# Nanobody variants against a phage DNA-binding protein

The target is a DNA binding protein from an unclassified member of the Caudoviricetes, the tailed phages; the sequence may be one domain of it.

Target sequence: MSEQTPYPQNRRLADARDDILTVHEFLDWCESQDIVLATPDDRDRLVKISEDTVTLVERSFGIDSAAVEAERRAMLESLRRPA

Starting nanobody, numbered sequentially along the chain: EVQLLESGGGLVQPGGSLRLSCAASGRIFYNQDLGWFRQAPGKGREFVATISWSSGNPYYGDSVKGRFTISRDNSKNTAYLQMNSLRAEDTAVYYCAAIDFYFDDSDDLIDNAYWGQGTQVTVSS

Backbone model:
Amino acid sequence: MSEQTPYPQNRRLADARDDILTVHEFLDWCESQDIVLATPDDRDRLVKISEDTVTLVERSFGIDSAAVEAERRAMLESLRRPA
Amino acid sequence: EVQLLESGGGLVQPGGSLRLSCAASGRIFYNQDLGWFRQAPGKGREFVATISWSSGNPYYGDSVKGRFTISRDNSKNTAYLQMNSLRAEDTAVYYCAAIDFYFDDSDDLIDNAYWGQGTQVTVSS
Repeated sequence: MSEQTPYPQNRRLADARDDILTVHEFLDWCESQDIVLATPDDRDRLVKISEDTVTLVERSFGIDSAAVEAERRAMLESLRRPA
Repeated sequence: EVQLLESGGGLVQPGGSLRLSCAASGRIFYNQDLGWFRQAPGKGREFVATISWSSGNPYYGDSVKGRFTISRDNSKNTAYLQMNSLRAEDTAVYYCAAIDFYFDDSDDLIDNAYWGQGTQVTVSS
């Protein structure tokens, strides 16, 4: 209620920026070590995740990636109409 | 920090085509778009197109939708703007931009964007 911003999902992303970047550095290191993220399929075999890591990490911080993208478009649309 | 170098501008007849390139030196983060704005003489900067660096999702201004196509090559750290069916009103200096969407205010997006030097596109018969 007191967080009345025009772009609340991008605000959440901005507030978590340093933590999110640190998580991505860890995931990059994992890739360099041939360590991958996997989940079991319906036969309990481990399968590399198909979700891209940007969406996954944002979701883990409670950030809706689709809403972020919609807000970014709205920001760009507001820039089309200079004062 | 990122530095942007545009190329591909020039003189072309109406109905013609040009392809702009924007090569970035430095890191492009997953939370950024590369794109283009343009500025015609005596006018403010107008949004043209962006592409999300992580997802590849493009966004277009209404005046160019259907005529321009933005693309990227992450291995070359480069975005491309294919401009088809060019019209006289497309004449402008085209600026590449790296837009950091961690900022949640439109004025802050512009103030903290990284801008290229600009390349002239002239559409004249």

Both the complexes and the verdicts on binding described here come from computation, none from experiment.

## Phenylalanine 29 to histidine, phenylalanine 101 to tyrosine, phenylalanine 103 to isoleucine, isoleucine 110 to glutamate

With this one CDR1 change and three in CDR3, predicted affinity is about level with the starting design, which remains the running best. Phe29 rests against the target's Leu21, while His29 only grazes Arg17. Tyr101 keeps Phe101's contact with Arg72 and Met75 but gives up Leu76. Ile103 sits more firmly on Met75 than Phe103 did, and Glu110 still touches Leu79. Elsewhere, binder Asp104 loses its salt bridge with Arg11, and Ser106 its hydrogen bond to Ser78. Small gains and losses probably offset each other.

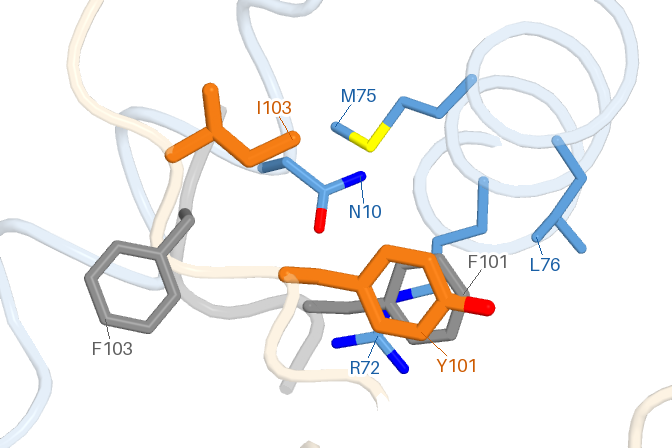
Phenylalanine 101 to tyrosine and phenylalanine 103 to isoleucine, with old side chains gray, new ones orange, and target residues Asn10, Arg72, Met75 and Leu76 blue. In every panel, a dashed line is a polar contact in that particular model; the description keeps to bonds found in a majority of the models.

## Phenylalanine 101 to tyrosine, tyrosine 102 to glutamate, aspartate 104 to glutamate, leucine 109 to tyrosine

These four CDR3 changes bring no predicted gain or loss, so the starting design stays in place. Tyr102 lies against Ala14 and Arg17; Glu102 keeps Ala14 and forms a salt bridge with Arg17. Glu104 retains Asp104's salt bridge with Arg11 and adds hydrogen bonds to Thr5 and Asn10. Tyr109 stays on Met75, adds Leu79 and hydrogen-bonds to the backbone of Met75. Tyr101 again loses Leu76, and Ser106 loses its bond to Ser78. The contacts look richer, and they don't explain why the prediction fails to move.

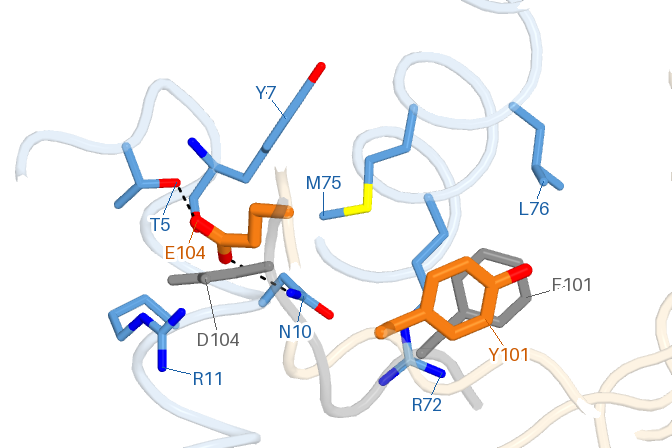
Phenylalanine 101 to tyrosine and aspartate 104 to glutamate, beside target residues Thr5, Tyr7, Asn10, Arg11, Arg72, Met75 and Leu76.

## Tyrosine 30 to leucine, serine 54 to isoleucine, phenylalanine 103 to leucine

Predicted affinity is again unchanged, and none of the three is kept. In CDR1, Tyr30 covers Ile20, His24 and Val54 of the target. Leu30 reaches Leu13 and Ile20 instead, with a hydrogen bond from its backbone to Arg72. Ile54 in CDR2 and Leu103 in CDR3 make only slight contact, much like the residues they replace. Around them, binder Asp33 gains a salt bridge with Arg72, and Ser55 a hydrogen bond to Glu69. One greasy surface seems to have been exchanged for another.

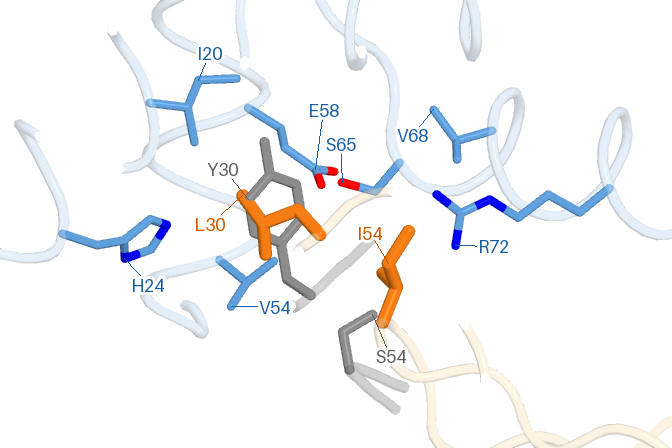
Tyrosine 30 to leucine and serine 54 to isoleucine, the old binder laid onto the new pose, with target residues Ile20, His24, Val54, Glu58, Ser65, Val68 and Arg72.

## Asparagine 31 to aspartate, isoleucine 110 to phenylalanine

This pair also leaves the prediction where it was, and the starting design is still the running best. Asn31, in CDR1, hardly meets Arg72. Asp31 forms a salt bridge with Arg17 and a backbone hydrogen bond to Arg72. In CDR3, Phe110 sits on Leu79 just as Ile110 does. An acid facing Arg17 is sensible chemistry, yet here it brings no predicted gain, and the contacts don't say why.

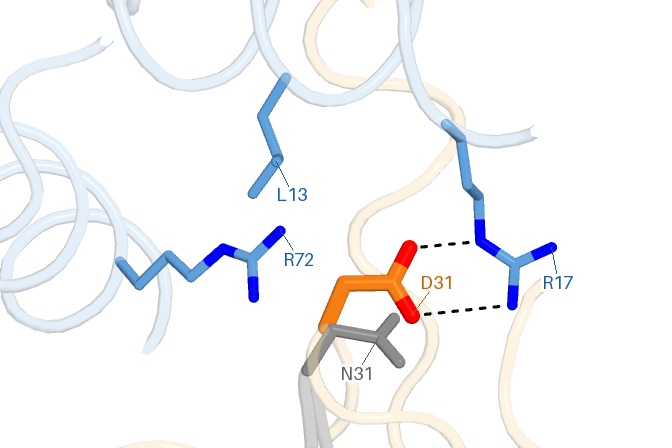
Asparagine 31 to aspartate, near target residues Leu13, Arg17 and Arg72.

## Aspartate 33 to glycine, tyrosine 59 to arginine

Predicted affinity is lower, and both changes are dropped. Asp33 in CDR1 makes only light contact with Leu76, whereas Tyr59 in CDR2 lies against Arg73 and Leu76. The model gives no dependable placement for this variant, so the new contacts can't be read. Arginine 59 would bring positive charge close to Arg73, which may hurt, but glycine 33 could equally be responsible.

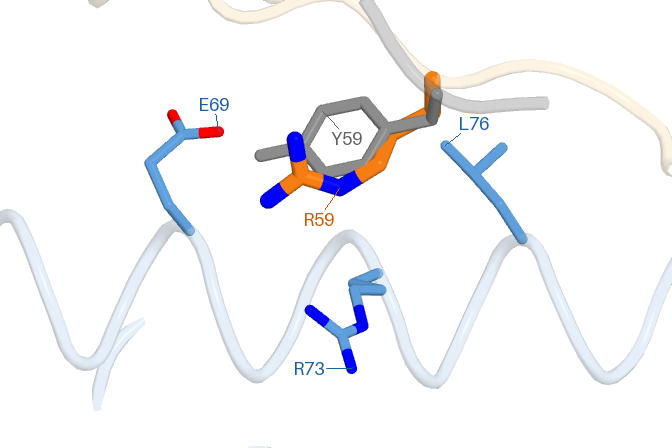
Tyrosine 59 to arginine, near target residues Glu69, Arg73 and Leu76.

## Tyrosine 59 to arginine, tyrosine 102 to phenylalanine

Here the prediction matches the running best, which doesn't change. Arg59 appears again, this time in a readable pose: it keeps Arg73 and Leu76 and forms a salt bridge with Glu69, though it also lies near the like charges of Arg72 and Arg73. Phe102 stays on Arg17 and exchanges Ala14 for Leu13 and Leu21. Phe29 loses Leu21. Attraction to Glu69 probably offsets the repulsion, so arginine 59 isn't ruled out by itself.

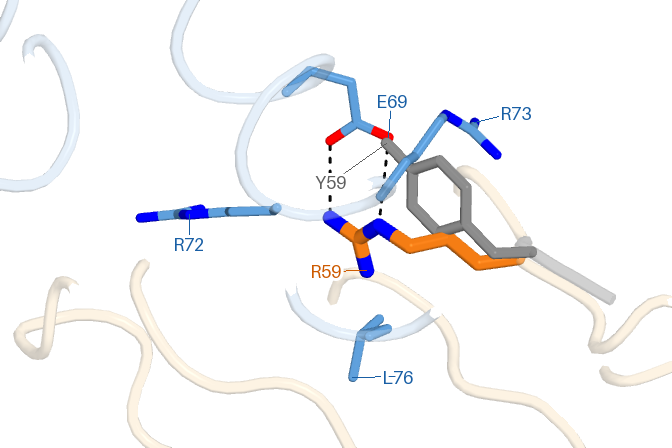
Tyrosine 59 to arginine, near target residues Glu69, Arg72, Arg73 and Leu76.

## Asparagine 31 to leucine, serine 55 to arginine, serine 106 to proline, isoleucine 110 to leucine

This variant shows a predicted gain, and all four changes are carried forward. Ser55 in CDR2 has no lasting contact with the target; Arg55 forms a salt bridge with Glu58, hydrogen-bonds to Thr55 and Ser65, and lies along Val54. Leu31 covers Leu13, Ala14 and Arg17. Pro106 rests on Ser78 but loses the old hydrogen bond and the contact with Leu79, while Leu110 keeps Leu79. Arg55 adds the most new contacts, and its positive charge suits Glu58, but the four changes are not separated.

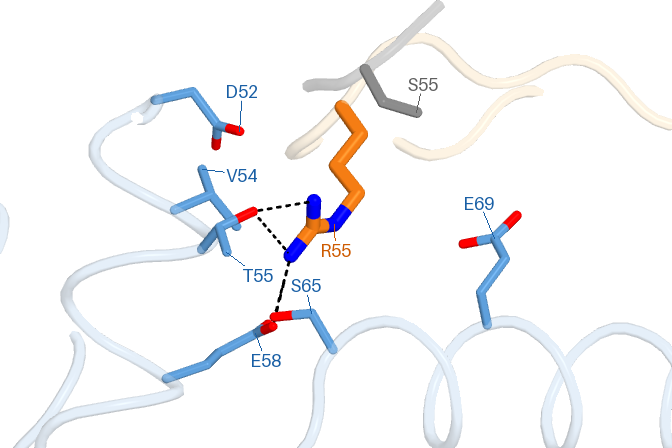
Serine 55 to arginine, among target residues Asp52, Val54, Thr55, Glu58, Ser65 and Glu69.

## Tyrosine 59 to serine, proline 106 to phenylalanine

Predicted affinity is lower, so Tyr59 and Pro106 stay. In the running best, Tyr59 now lies against Arg73, Leu76 and Arg80 and hydrogen-bonds to Glu77 and Arg80. Ser59 keeps only a hydrogen bond to Arg73. Phe106 leaves Ser78 for Pro6, Tyr7 and Met75. Nearby, Asp62 loses a salt bridge with Arg80. Serine is probably too small to replace the tyrosine's broad contact, though phenylalanine 106 may contribute to the loss.

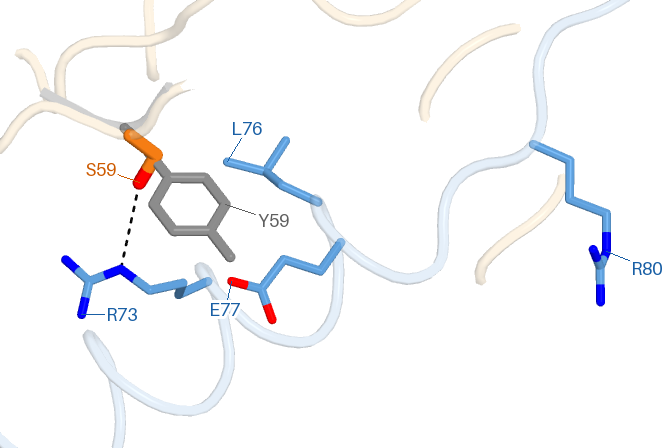
Tyrosine 59 to serine, near target residues Arg73, Leu76, Glu77 and Arg80.

## Tyrosine 30 to leucine, leucine 31 to aspartate

Here comes a predicted gain, and both CDR1 changes join the running best. Tyr30 had covered Leu13, Ile20, His24 and Val54; Leu30 touches just Leu21 and His24. Asp31 gives up Ala14 but keeps Leu13, forms a salt bridge with Arg17 and makes a backbone hydrogen bond to Arg72. The charge pairing may outweigh the lost surface. Since aspartate 31 made the same salt bridge earlier without a gain, its value probably depends on the surroundings.

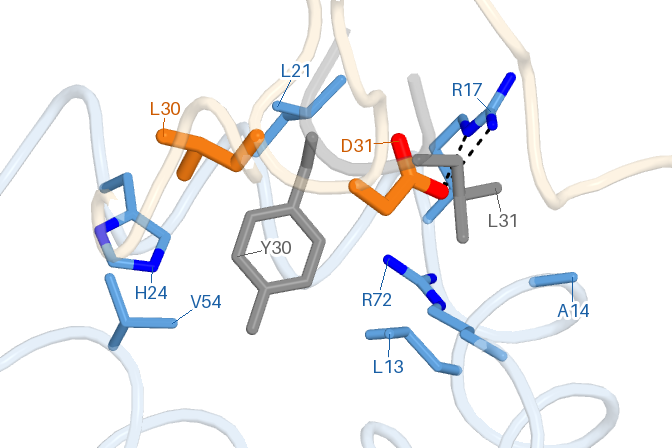
Tyrosine 30 to leucine and leucine 31 to aspartate, among target residues Leu13, Ala14, Arg17, Leu21, His24, Val54 and Arg72.

## Leucine 30 to valine, asparagine 57 to threonine

The result is a predicted loss, and neither change is kept. Val30 still meets Leu21 but no longer His24, as might be expected of a shorter side chain. Thr57 in CDR2 has the same faint contact with Glu69 as Asn57. Arg55, though unchanged, loses its hydrogen bond to Ser65. The smaller residue at position 30 may account for part of the drop.

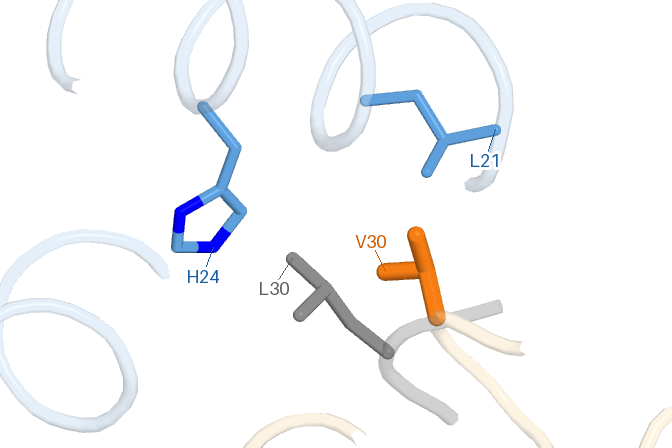
Leucine 30 to valine, near target residues Leu21 and His24.

## Aspartate 33 to asparagine, tyrosine 102 to aspartate, phenylalanine 103 to valine

Predicted affinity is higher, and the running best takes on all three. Tyr102 had touched Ala14 and made a backbone hydrogen bond to Arg11; Asp102 keeps Ala14 and forms a salt bridge with Arg11. Asn33 and Val103 both touch the target only lightly. Pro106 picks up Tyr7 and Met75 as Asp104 leaves them. The new acid opposite Arg11 is the likeliest source of the gain, though no variant isolates it.

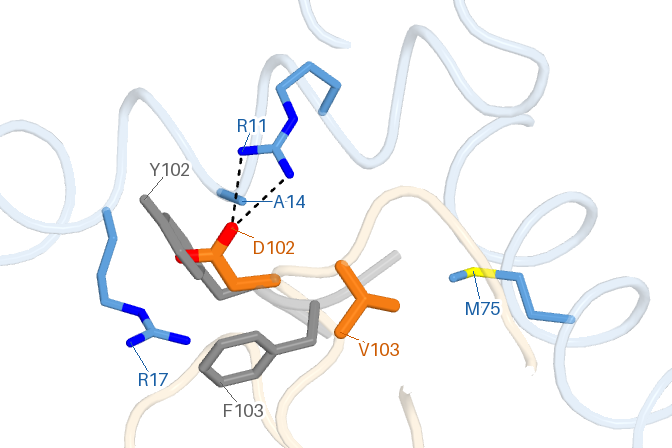
Tyrosine 102 to aspartate and phenylalanine 103 to valine, near target residues Arg11, Ala14, Arg17 and Met75.

## Leucine 30 to tyrosine, aspartate 102 to tyrosine, proline 106 to serine, leucine 110 to glutamate

The predicted loss is large, and the running best stands. Tyr30 regains a wide contact with Ile20, Leu21, His24 and Val54, so missing surface there isn't the problem. Tyr102 meets Ala14 and Arg17 but drops the salt bridge with Arg11. Ser106 keeps Met75 and loses Tyr7, while Glu110 still touches Leu79. Losing the charge pair with Arg11 probably matters, alongside other changes that can't be separated.

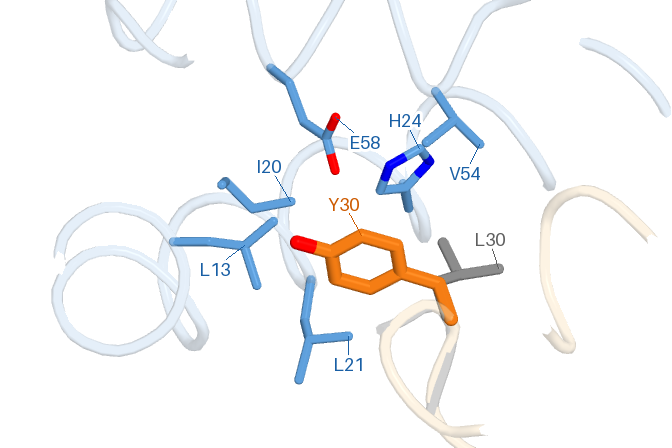
Leucine 30 to tyrosine, among target residues Leu13, Ile20, Leu21, His24, Val54 and Glu58.

## Phenylalanine 29 to leucine, phenylalanine 101 to alanine, valine 103 to isoleucine

Another large predicted loss follows, and nothing is carried forward. Phe101 lies against Arg72, Met75 and Leu76 and makes a backbone hydrogen bond to Asn10; Phe29 sits on Arg17, and Val103 makes light contact. The variant has no trustworthy pose, so its contacts can't be compared. Alanine 101 removes a large aromatic surface, which is a plausible cause.

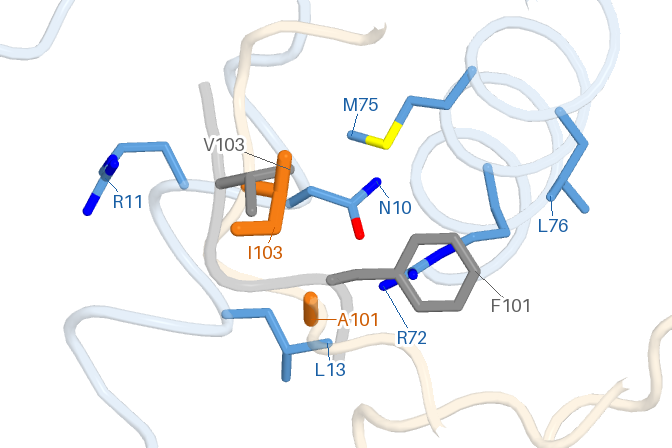
Phenylalanine 101 to alanine and valine 103 to isoleucine, near target residues Asn10, Arg11, Leu13, Arg72, Met75 and Leu76.

## Phenylalanine 29 to tyrosine, arginine 55 to histidine, asparagine 57 to serine, phenylalanine 101 to alanine

Predicted affinity is lower, and the running best is untouched. Arg55 holds salt bridges with Asp52 and Glu58; His55 keeps only a hydrogen bond to Glu58, along with contacts to Val54, Thr55 and Glu69. Ala101 retains Met75 alone. Tyr29 stays on Arg17, and Ser57 gains a hydrogen bond to Glu69. Weaker charge pairing at 55 and lost aromatic surface at 101 are both likely contributors.

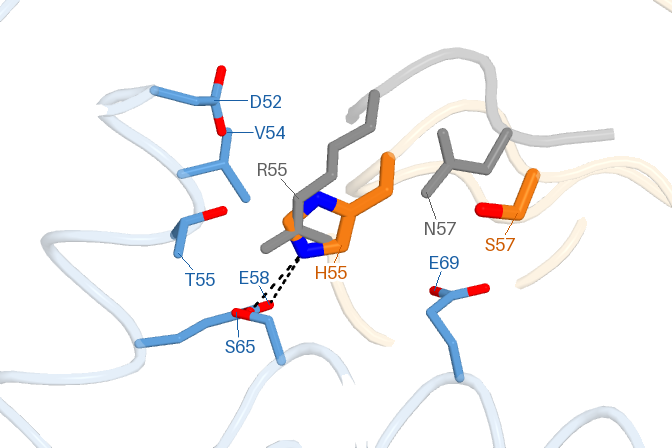
Arginine 55 to histidine and asparagine 57 to serine, among target residues Asp52, Val54, Thr55, Glu58, Ser65 and Glu69.

## Leucine 30 to tyrosine, arginine 55 to serine, valine 103 to leucine, proline 106 to serine

This combination brings a large predicted loss, and all four are discarded. Ser55 replaces Arg55's two salt bridges with one hydrogen bond to Glu69. Ser106 has no lasting contact where Pro106 met Tyr7 and Met75. Tyr30 and Leu103 actually touch more of the target than their predecessors. The missing positive charge at 55 fits the drop best.

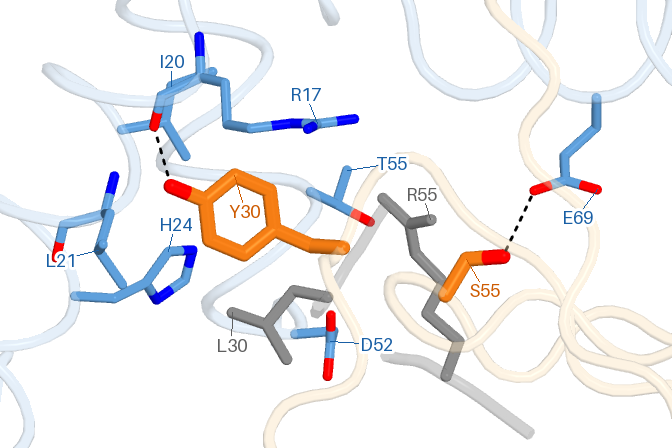
Arginine 55 to serine and leucine 30 to tyrosine, among target residues Arg17, Ile20, Leu21, His24, Asp52, Thr55 and Glu69.

## Isoleucine 99 to valine, aspartate 102 to phenylalanine, leucine 109 to proline

For these three CDR3 changes the predicted loss is large, and the running best holds. Ile99 only skims Leu76, but Asp102 pairs with Arg11, and Leu109 lies against Met75 and Leu79. The model places this variant too uncertainly for its contacts to be read. Phenylalanine 102 has no charge to offer Arg11, which may be part of the cause; proline 109 may be another.

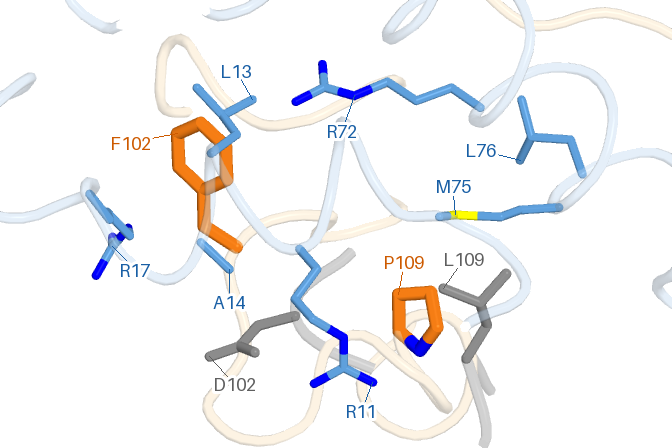
Aspartate 102 to phenylalanine and leucine 109 to proline, near target residues Arg11, Leu13, Ala14, Arg17, Arg72, Met75 and Leu76.

## Phenylalanine 29 to tyrosine, serine 54 to proline, arginine 55 to aspartate, aspartate 102 to asparagine

Predicted affinity is far lower, and none of the four is kept. Asp55 loses every favorable contact of Arg55 and sits near the like charge of Asp52. Asn102 keeps a hydrogen bond to Arg11 but not the salt bridge. Tyr29 and Pro54 hold their predecessors' contacts with Arg17 and Val54, while Asp100 loses its salt bridge with Arg17. Reversing the charge at 55 is the likeliest main fault.

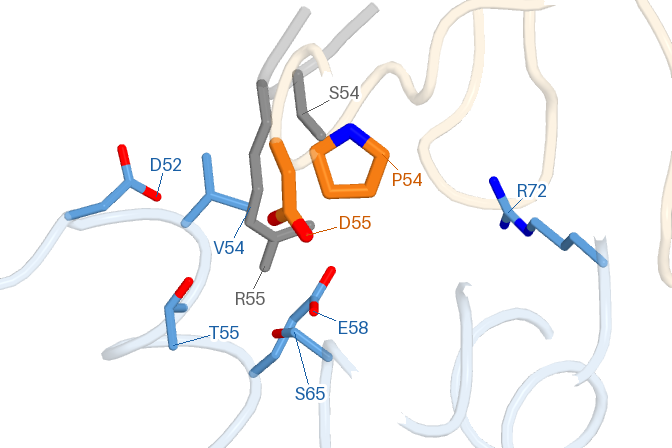
Arginine 55 to aspartate and serine 54 to proline, among target residues Asp52, Val54, Thr55, Glu58, Ser65 and Arg72.

## The best design

The overall best is the variant that brought in asparagine 33, aspartate 102 and valine 103 on top of the earlier gains. Its predicted affinity is far higher than the starting design's, with moderate confidence in the modelled interface.

Final sequence: EVQLLESGGGLVQPGGSLRLSCAASGRIFLDQNLGWFRQAPGKGREFVATISWSRGNPYYGDSVKGRFTISRDNSKNTAYLQMNSLRAEDTAVYYCAAIDFDVDDPDDLLDNAYWGQGTQVTVSS

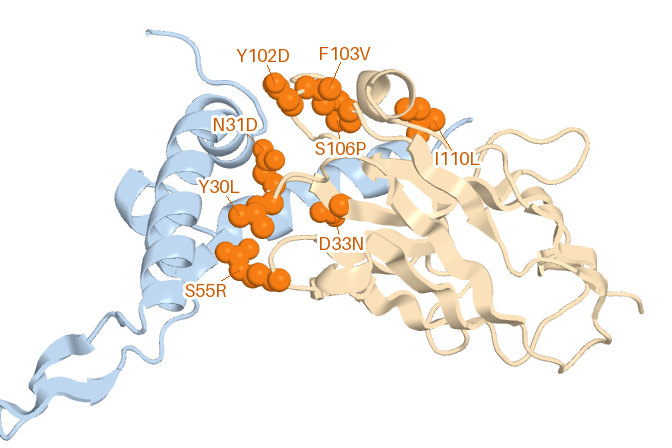
The whole final complex, target pale blue and binder pale orange, with side chains that differ from the start shown as orange spheres.

## What this target wants from a binder

The predictions favor a binder that matches charge at the edges and keeps greasy contact between them. Every variant combines changes, so these lessons are inferences.

Position 55 favors arginine, facing the target's Asp52 and Glu58. Histidine, serine and aspartate there all appear in variants with predicted losses. Position 102 favors aspartate against Arg11: tyrosine, phenylalanine and asparagine each accompany a large loss when they replace it. Asp31 and Asp100 pair with Arg17, although aspartate 31 helps only in some settings.

Position 101 calls for a large aromatic side chain over Arg72 and Met75; tyrosine is tolerated, while alanine appears only in losing variants. Tyr59 is best kept for its contact with Arg73 and Leu76. Serine looks too small there, and arginine gives mixed results. Leu109 and Leu110 supply greasy contact with Met75 and Leu79. Position 110 tolerated several side chains in the starting design, so its demands are loose. Leucine suits position 30, where valine and a return to tyrosine both coincide with losses, and proline suits 106 better than serine or phenylalanine in the improved design.

What to avoid is acid near Asp52, loss of the acids facing Arg11 and Arg17, and shrinking the aromatic residue at 101. More contacts alone don't guarantee a predicted gain.